Scientist: The target is a SPOR domain-containing protein from Nostocales: MTYIEKLNPWCIVRHFPNMQHQIVARFRHRSDAEAHSQVLHRLIPNATFTVIFNPAVEQAAQIRL

The starting design is an 84-residue minibinder: SEEYVEALEELLKDYDAGELREFMKLVVEQVEEHGVDFERLRERIREKLKKKGKKLSSIEIAEIMADAFQEVLAEEERERRKNS

Predicted complex (target, then binder):
């Protein structure tokens, strides 16, 4: 049996001063995350939003060089 | 502020808006931060939903809420400047 716990690996992250951040939404597809990020910026023009790949399994599933 | 989130959920109960709970929380946060009249915003959203019909994607609904908020905010800021 294949169990997929982490179906929504694309995150929108809101950045705050002092290097703090908050994940505000997750999506299955990158294009959905990017589209919603644009809407978030329309809602809050002075906030910073970025789209990142962050599977729900902490860091173990993603290796970056 | 939780009552405002519930009001937005009720407004959108007939739409495919299940993904938008966190977005609704952000809208309410902006309402409270800027002192926007929530009932004015709610009515503006209702008006925009009527124009667009019932077959809306979650992104289209989010756009409606964002546009409605910015319109009401701009109107209220203009009204405050006129009255001062």
């Amino acid at each position: 049996m294949t169990y997929i716990e982490k179906l929504n690996p694309w995150c929108i992250v809101r950045h705050f001063p002092n290097m703090q951040h908050q994940i505000v939404a997750r999506f299955r597809h990158r294009s959905d995350a990017e589209a919603h990020s644009q809407v978030l910026h329309r809602l809050i023009p002075n906030a910073t939003f970025t789209v990142i790949f962050n599977p729900a399994v902490e860091q173990a599933a993603q290796i970056r060089l | 502020s939780e009552e405002y989130v519930e009001a937005l959920e009720e407004l959108l109960k007939d739409y495919d808006a299940g993904e938008l709970r966190e977005f609704m929380k952000l809208v309410v946060e902006q309402v409270e931060e800027h002192g926007v009249d929530f009932e004015r915003l709610r009515e503006r959203i209702r008006e925009k939903l009527k124009k667009k019909g019932k077959k809306l994607s979650s992104i289209e609904i989010a756009e409606i809420m964002a546009d409605a908020f910015q319109e009401v905010l701009a109107e209220e800021e203009r009204e405050r400047r006129k009255n001062s």

Where do they meet?

Colleague: Binder helices 2 and 4 lie against a target helix bearing Ala35, His36, Val39, Leu40, Arg42 and Leu43, and reach Ile44 in the following loop. Much of this patch is hydrophobic, while Arg42 offers a positive charge. All structures and binding effects here are predictions, so experiments might show otherwise.

Scientist: How would you categorise the binder mutation p.Leu20Ser: affinity-enhancing, affinity-reducing or affinity-neutral?

Colleague: Affinity-enhancing, as predicted, so this mutant becomes the parent for further changes. Neither leucine nor serine at this helix 2 position keeps contact with the target. Elsewhere, binder Glu29 gains a salt bridge to target Arg14 and binder Ser58 a hydrogen bond to target His36, while binder Glu63 lets go of target Val39 and Arg42. The benefit seems indirect, perhaps from a shift in how the helices sit.

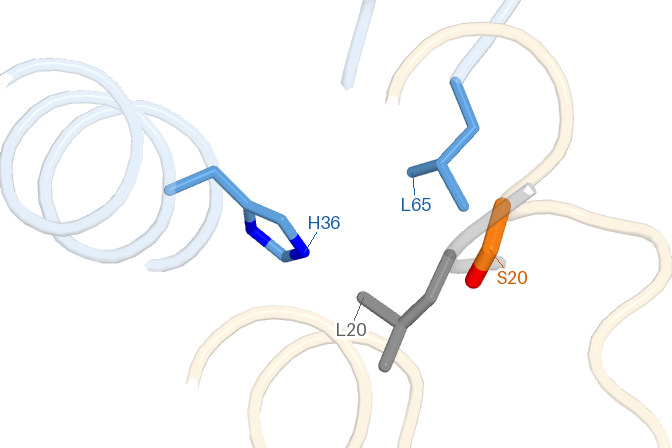
The p.Leu20Ser mutation, with the old side chain gray, the new one orange, and target His36 and Leu65 blue. These views use one predicted model apiece and draw its polar contacts as dashes; the text follows the consensus of the predictions, so the two can differ.

Scientist: Does p.Leu26Glu with p.Ser58Met weaken or strengthen the association?

Colleague: It weakens it greatly in the prediction, and the parent stays. In helix 2, Leu26 rests against target Ile44. Glutamate touches target Leu43 and Ile44 and pairs with Arg14, but binder Glu29 loses that pairing. In helix 4, Met58 gives up the hydrogen bond to target His36. Either a charge beside hydrophobic residues or the missing bond could be responsible.

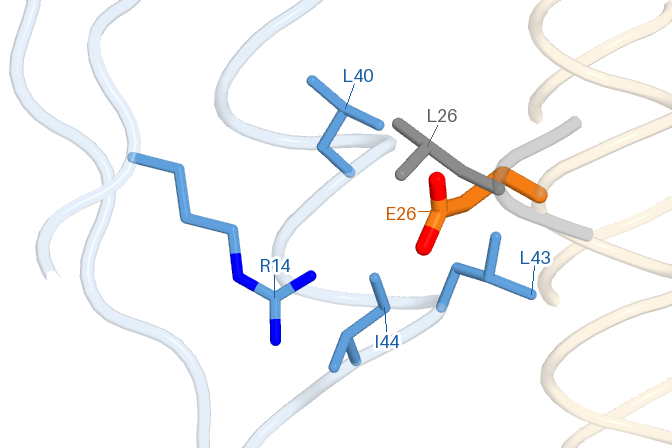
The p.Leu26Glu mutation with target Arg14, Leu40, Leu43 and Ile44.

Scientist: Is the p.Leu26Ala mutant a stronger binder?

Colleague: No, it is predicted to be weaker, and is dropped. Alanine only grazes target Leu40, Leu43 and Ile44. Binder Glu22 picks up target Val24, but helix 4 loses contacts with target Val39 and Leu43. Leucine's bulk probably helps seat the wider interface.

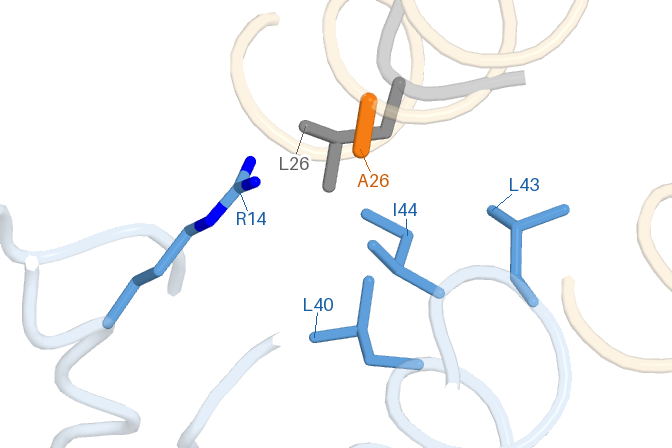
The p.Leu26Ala mutation with target Arg14, Leu40, Leu43 and Ile44.

Scientist: Is the mutant with p.Ile59Leu and p.Ala66Val stronger or weaker than the parent?

Colleague: Stronger, as modelled, and both helix 4 mutations carry forward. Leu59 keeps target Ala35 and His36 but releases Val39. Where Ala66 reaches only target Leu43, valine also covers Val39 and Arg42. Binder Gln70 gains a hydrogen bond to target Arg42, though it and binder Phe23 lose target Leu43. Valine plausibly fills space along the target helix, but neither mutation can be credited alone.

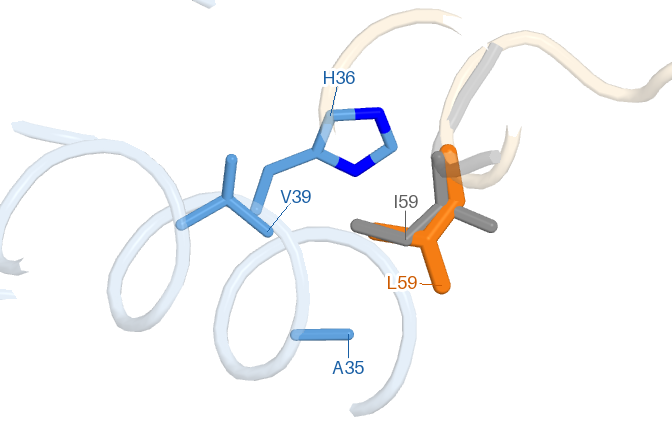
The p.Ile59Leu mutation with target Ala35, His36 and Val39.

Scientist: In which direction do p.Leu26Tyr and p.Glu29Tyr together push binding?

Colleague: Sharply downward, by prediction, so neither is kept. Tyr26 adds target Val24 and Leu40 to leucine's contact with Ile44, while Tyr29 loses the salt bridge to target Arg14 and finds no lasting partner. The lost charge pair or an awkwardly fitting ring may outweigh the extra packing.

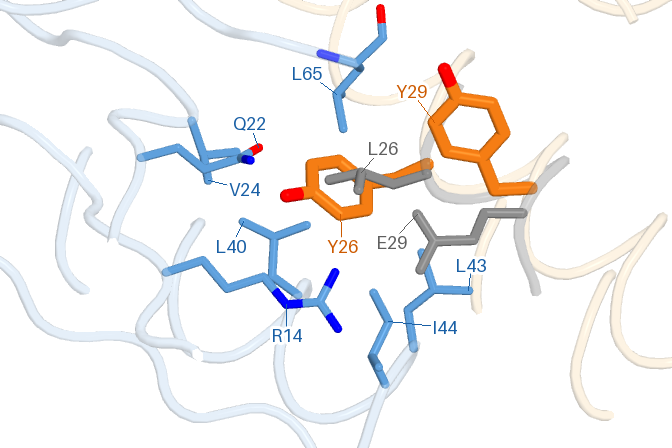
The p.Leu26Tyr and p.Glu29Tyr mutations, with target residues including Arg14, Val24, Leu40 and Ile44.

Scientist: Does the p.Val66Phe mutant outperform the parent at binding?

Colleague: No, it is expected to underperform badly, and valine stays. Val66 nestles against target Val39, Arg42 and Leu43. With phenylalanine the binder cannot be placed reliably, so there are no new contacts to interpret. The ring may simply be too large for the space.

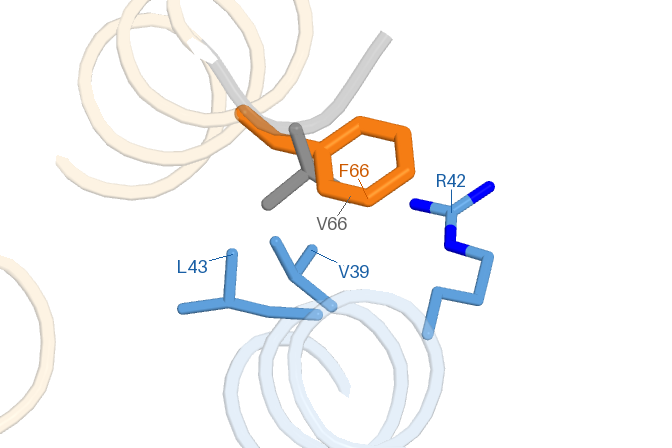
The p.Val66Phe mutation with target Val39, Arg42 and Leu43.

Scientist: Is p.Leu59Tyr with p.Val66Met affinity-enhancing, affinity-reducing or affinity-neutral?

Colleague: Strongly affinity-reducing, as computed, so the parent stands. Its Leu59 lies against target Ala35 and His36, and its Val66 farther along the same helix. How the mutant docks is uncertain. Both replacements are larger, which suggests crowding, but this pair cannot show which is responsible.

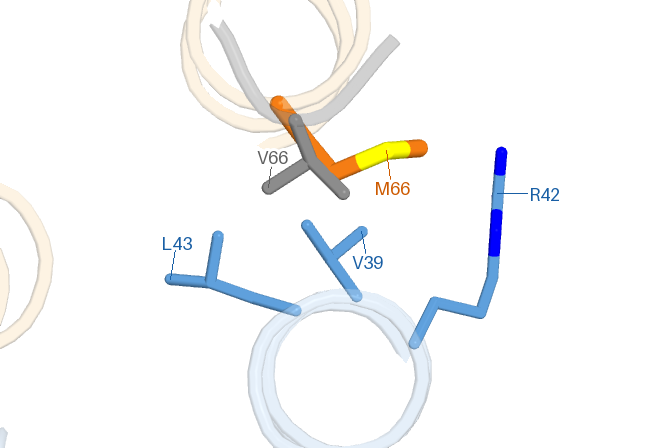
The p.Val66Met mutation with target Val39, Arg42 and Leu43.

Scientist: Do p.Glu22Gly and p.Phe23Leu together weaken or strengthen the association?

Colleague: They strengthen the predicted association, making this the new parent. Locally, helix 2 contacts change little: position 22 still just brushes target Val24, and Leu23 meets target Leu40 as phenylalanine does. However, binder Leu26 now reaches Leu40 too, and Glu19, in a binder loop, lies against target Arg26 and hydrogen-bonds to its backbone. Smaller side chains may let this region settle against the target strand, though their separate contributions are unknown.

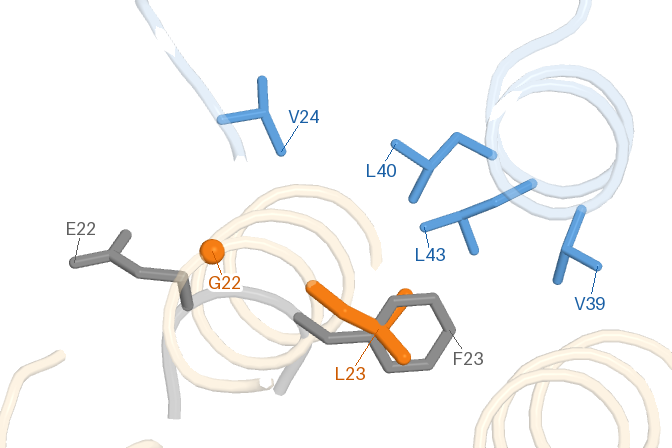
The p.Phe23Leu and p.Glu22Gly mutations with target Val24, Val39, Leu40 and Leu43.

Scientist: Does p.Val66Met on its own make a stronger binder?

Colleague: No, a far weaker one in the prediction, and it is discarded. Methionine touches target Val39, Arg42 and Leu43 just as valine does, yet hydrogen bonds disappear between binder Glu19 and target Arg26, and between binder Gln70 and target Arg42. The longer side chain may wedge the surfaces out of register while keeping its own neighbours.

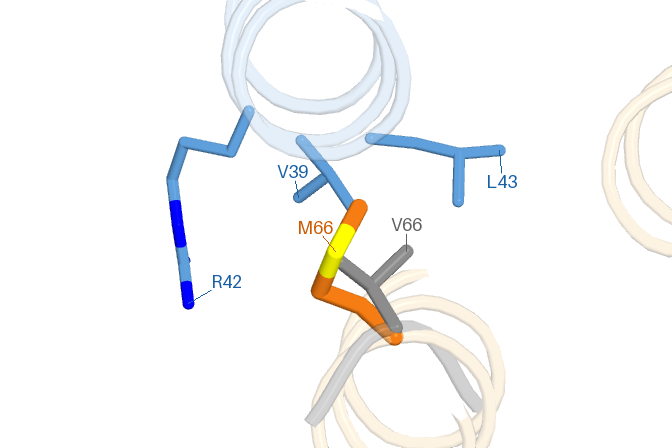
The p.Val66Met mutation beside target Val39, Arg42 and Leu43.

Scientist: Is the p.Gln70Glu mutant stronger or weaker than the parent?

Colleague: Neither; its computed binding is about on par, so glutamine remains. Gln70, in helix 4, hydrogen-bonds to target Arg42, including its backbone. Glutamate cannot donate such bonds but forms a salt bridge with the same arginine, apparently an even trade.

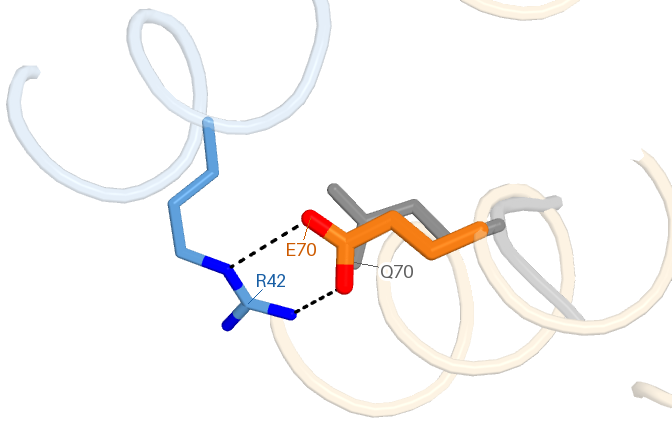
The p.Gln70Glu mutation with target Arg42.

Scientist: Which way do p.Gly18Arg and p.Glu19Pro push binding?

Colleague: Nowhere; predicted binding stays put, as does the parent. Loop position 18 has no stable target partner with either residue. Pro19 loses glutamate's packing and backbone hydrogen bond with target Arg26, which suggests those contacts are dispensable or somehow offset.

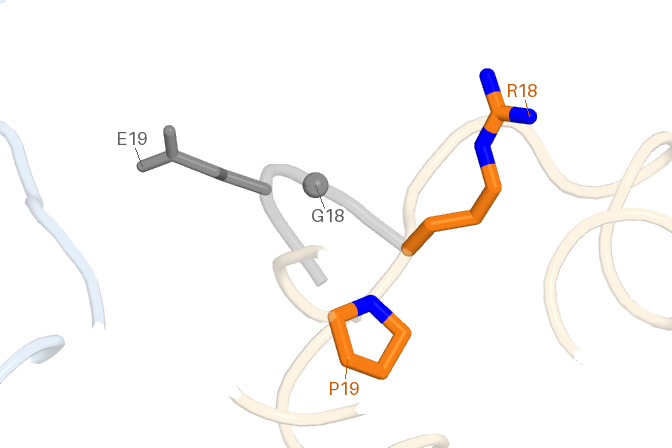
The p.Glu19Pro and p.Gly18Arg mutations, with the old binder laid onto the new pose and no target residue near enough to draw.

Scientist: Does p.Glu19Pro combined with p.Lys50Arg outperform the parent?

Colleague: No, they are modelled to bind alike, and neither mutation is retained. Proline again gives up target Arg26, while position 50, in helix 3, does not engage the target before or after. This second setting supports the inference that the loop contact contributes little.

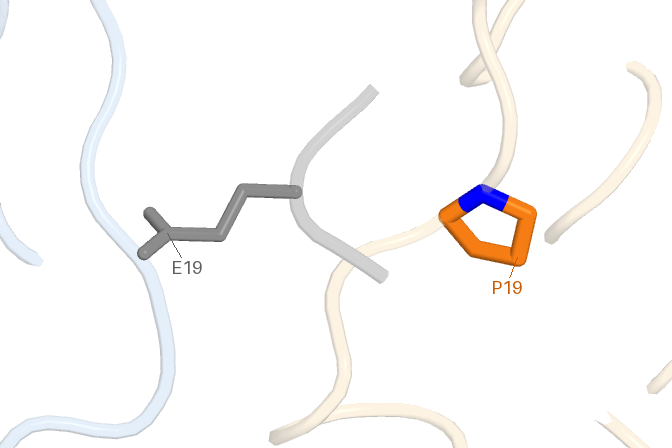
The p.Glu19Pro mutation, with the old binder overlaid on the new pose and no target residue within drawing range.

Scientist: How would you categorise p.Gly22Trp: enhancing, reducing or neutral?

Colleague: Affinity-neutral by prediction, so glycine stays. Glycine hardly reaches target Val24, whereas tryptophan spreads over target Val24, Ala25, Phe27, His36 and Leu40. Meanwhile binder Glu19 loses target Arg26, and binder Leu26 loses target Val24. The ring seems to gain its contacts at its neighbours' expense.

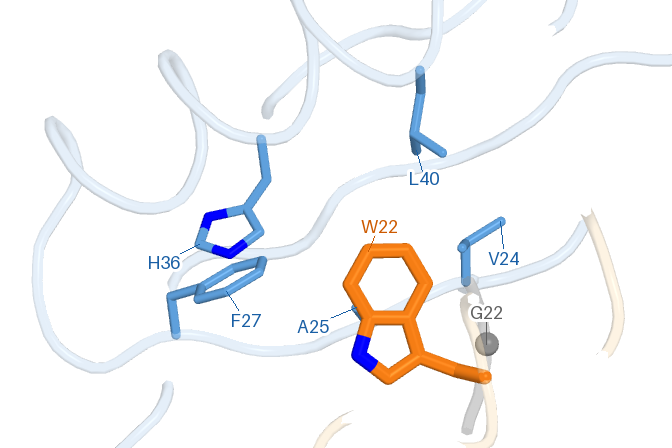
The p.Gly22Trp mutation with target Val24, Ala25, Phe27, His36 and Leu40.

Scientist: Does p.Glu6Arg with p.Lys25Arg weaken or strengthen the association?

Colleague: It is expected to do neither, and the parent is unchanged. Position 6 in helix 1 and position 25 in helix 2 make no persistent target contact in either form, which probably explains why even a charge reversal passes unnoticed.

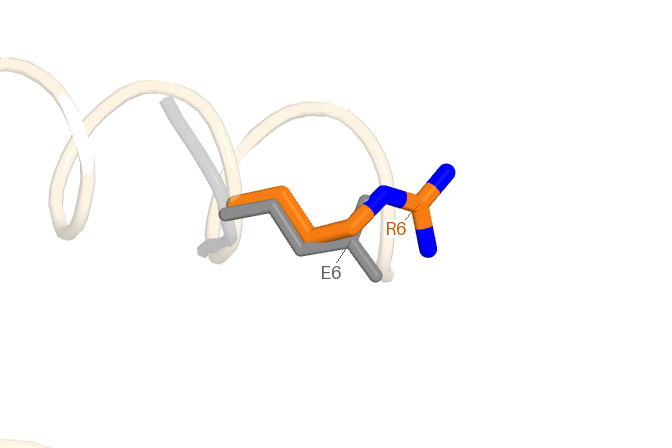
The p.Glu6Arg mutation, with no target residue close enough to show.

Scientist: Is the p.Gln70Tyr mutant a stronger binder?

Colleague: No, it is predicted to bind about as well, and is not adopted. Tyrosine keeps the hydrogen bond to the backbone of target Arg42 but loses the one to its side chain. It also leans on target Leu43 and bonds to that backbone. These changes appear to balance.

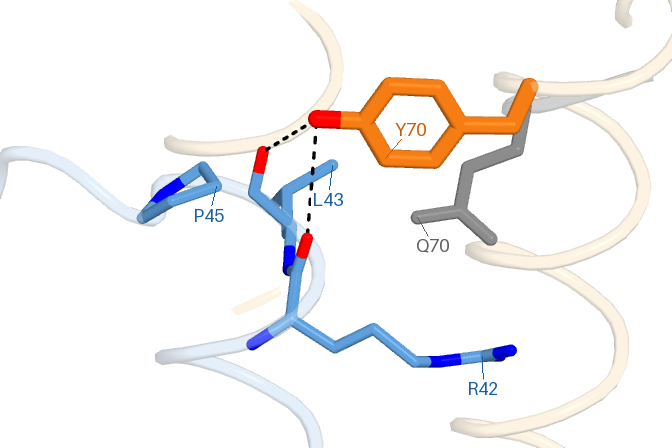
The p.Gln70Tyr mutation with target Arg42, Leu43 and Pro45.

Scientist: Is the mutant with p.Glu19Asp and p.Val66Ile stronger or weaker than the parent?

Colleague: Neither, about level as computed, so the parent holds. Asp19 keeps the backbone hydrogen bond to target Arg26, while its packing moves to target Ala25. Ile66 preserves valine's contacts with target Val39, Arg42 and Leu43. Like valine, isoleucine branches near the backbone, which may let it fit where methionine does not.

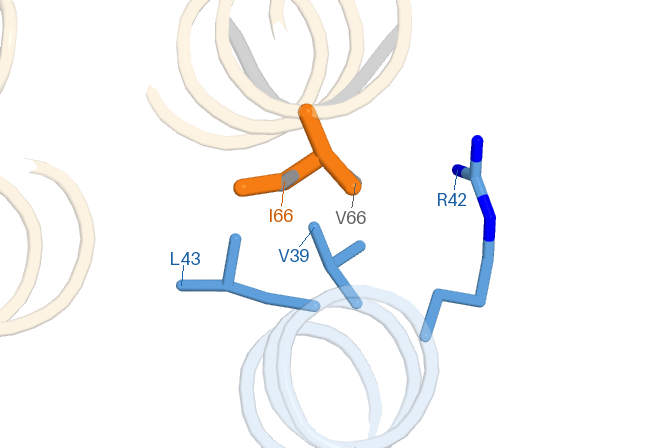
The p.Val66Ile mutation with target Val39, Arg42 and Leu43.

Scientist: Which design is best overall?

Colleague: The one carrying p.Leu20Ser, p.Glu22Gly, p.Phe23Leu, p.Ile59Leu and p.Ala66Val. It is predicted to bind far better than the start, with a confidently modelled interface. Its sequence is: SEEYVEALEELLKDYDAGESRGLMKLVVEQVEEHGVDFERLRERIREKLKKKGKKLSSLEIAEIMVDAFQEVLAEEERERRKNS

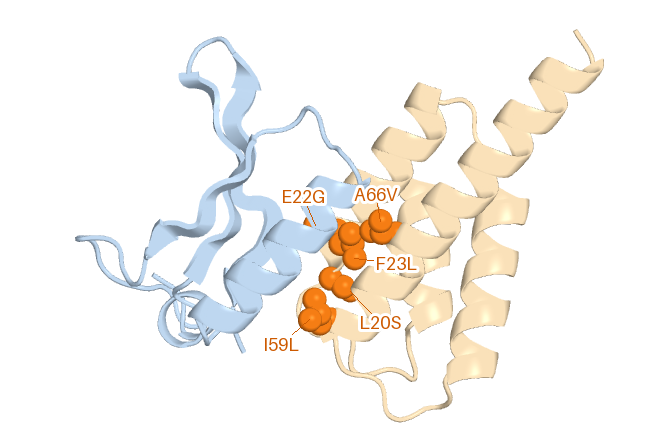
The whole final complex, with the target pale blue, the binder pale orange and side chains that differ from the start as orange spheres.

Scientist: So what does this target want from a binder?

Colleague: The predictions favor moderately sized hydrophobic side chains at the centre. In binder helix 2, Leu23 covers target Leu40, Val27 meets target Leu43, and Leu26 spans target Val24, Leu40, Ile44 and Phe49. In helix 4, Leu59 covers target Ala35 and His36, while position 66 suits valine or isoleucine against target Val39, Arg42 and Leu43. Binder Gln30 and Phe69 add packing around target Leu43.

Around that centre, they favor polar partners: binder Glu29 for target Arg14, Ser58 for target His36, and Asp67 and Gln70 for target Arg42. The individual value of those pairings is unproven, and position 70 accepts glutamate or tyrosine. Binder positions 19 and 22 are also permissive, and serine is preferred over leucine at 20.

They disfavor methionine or phenylalanine at 66 and alanine at 26, along with combinations that put glutamate or tyrosine at 26 while removing a polar partner. Above all, avoid adding bulk that disturbs the contacts already in place.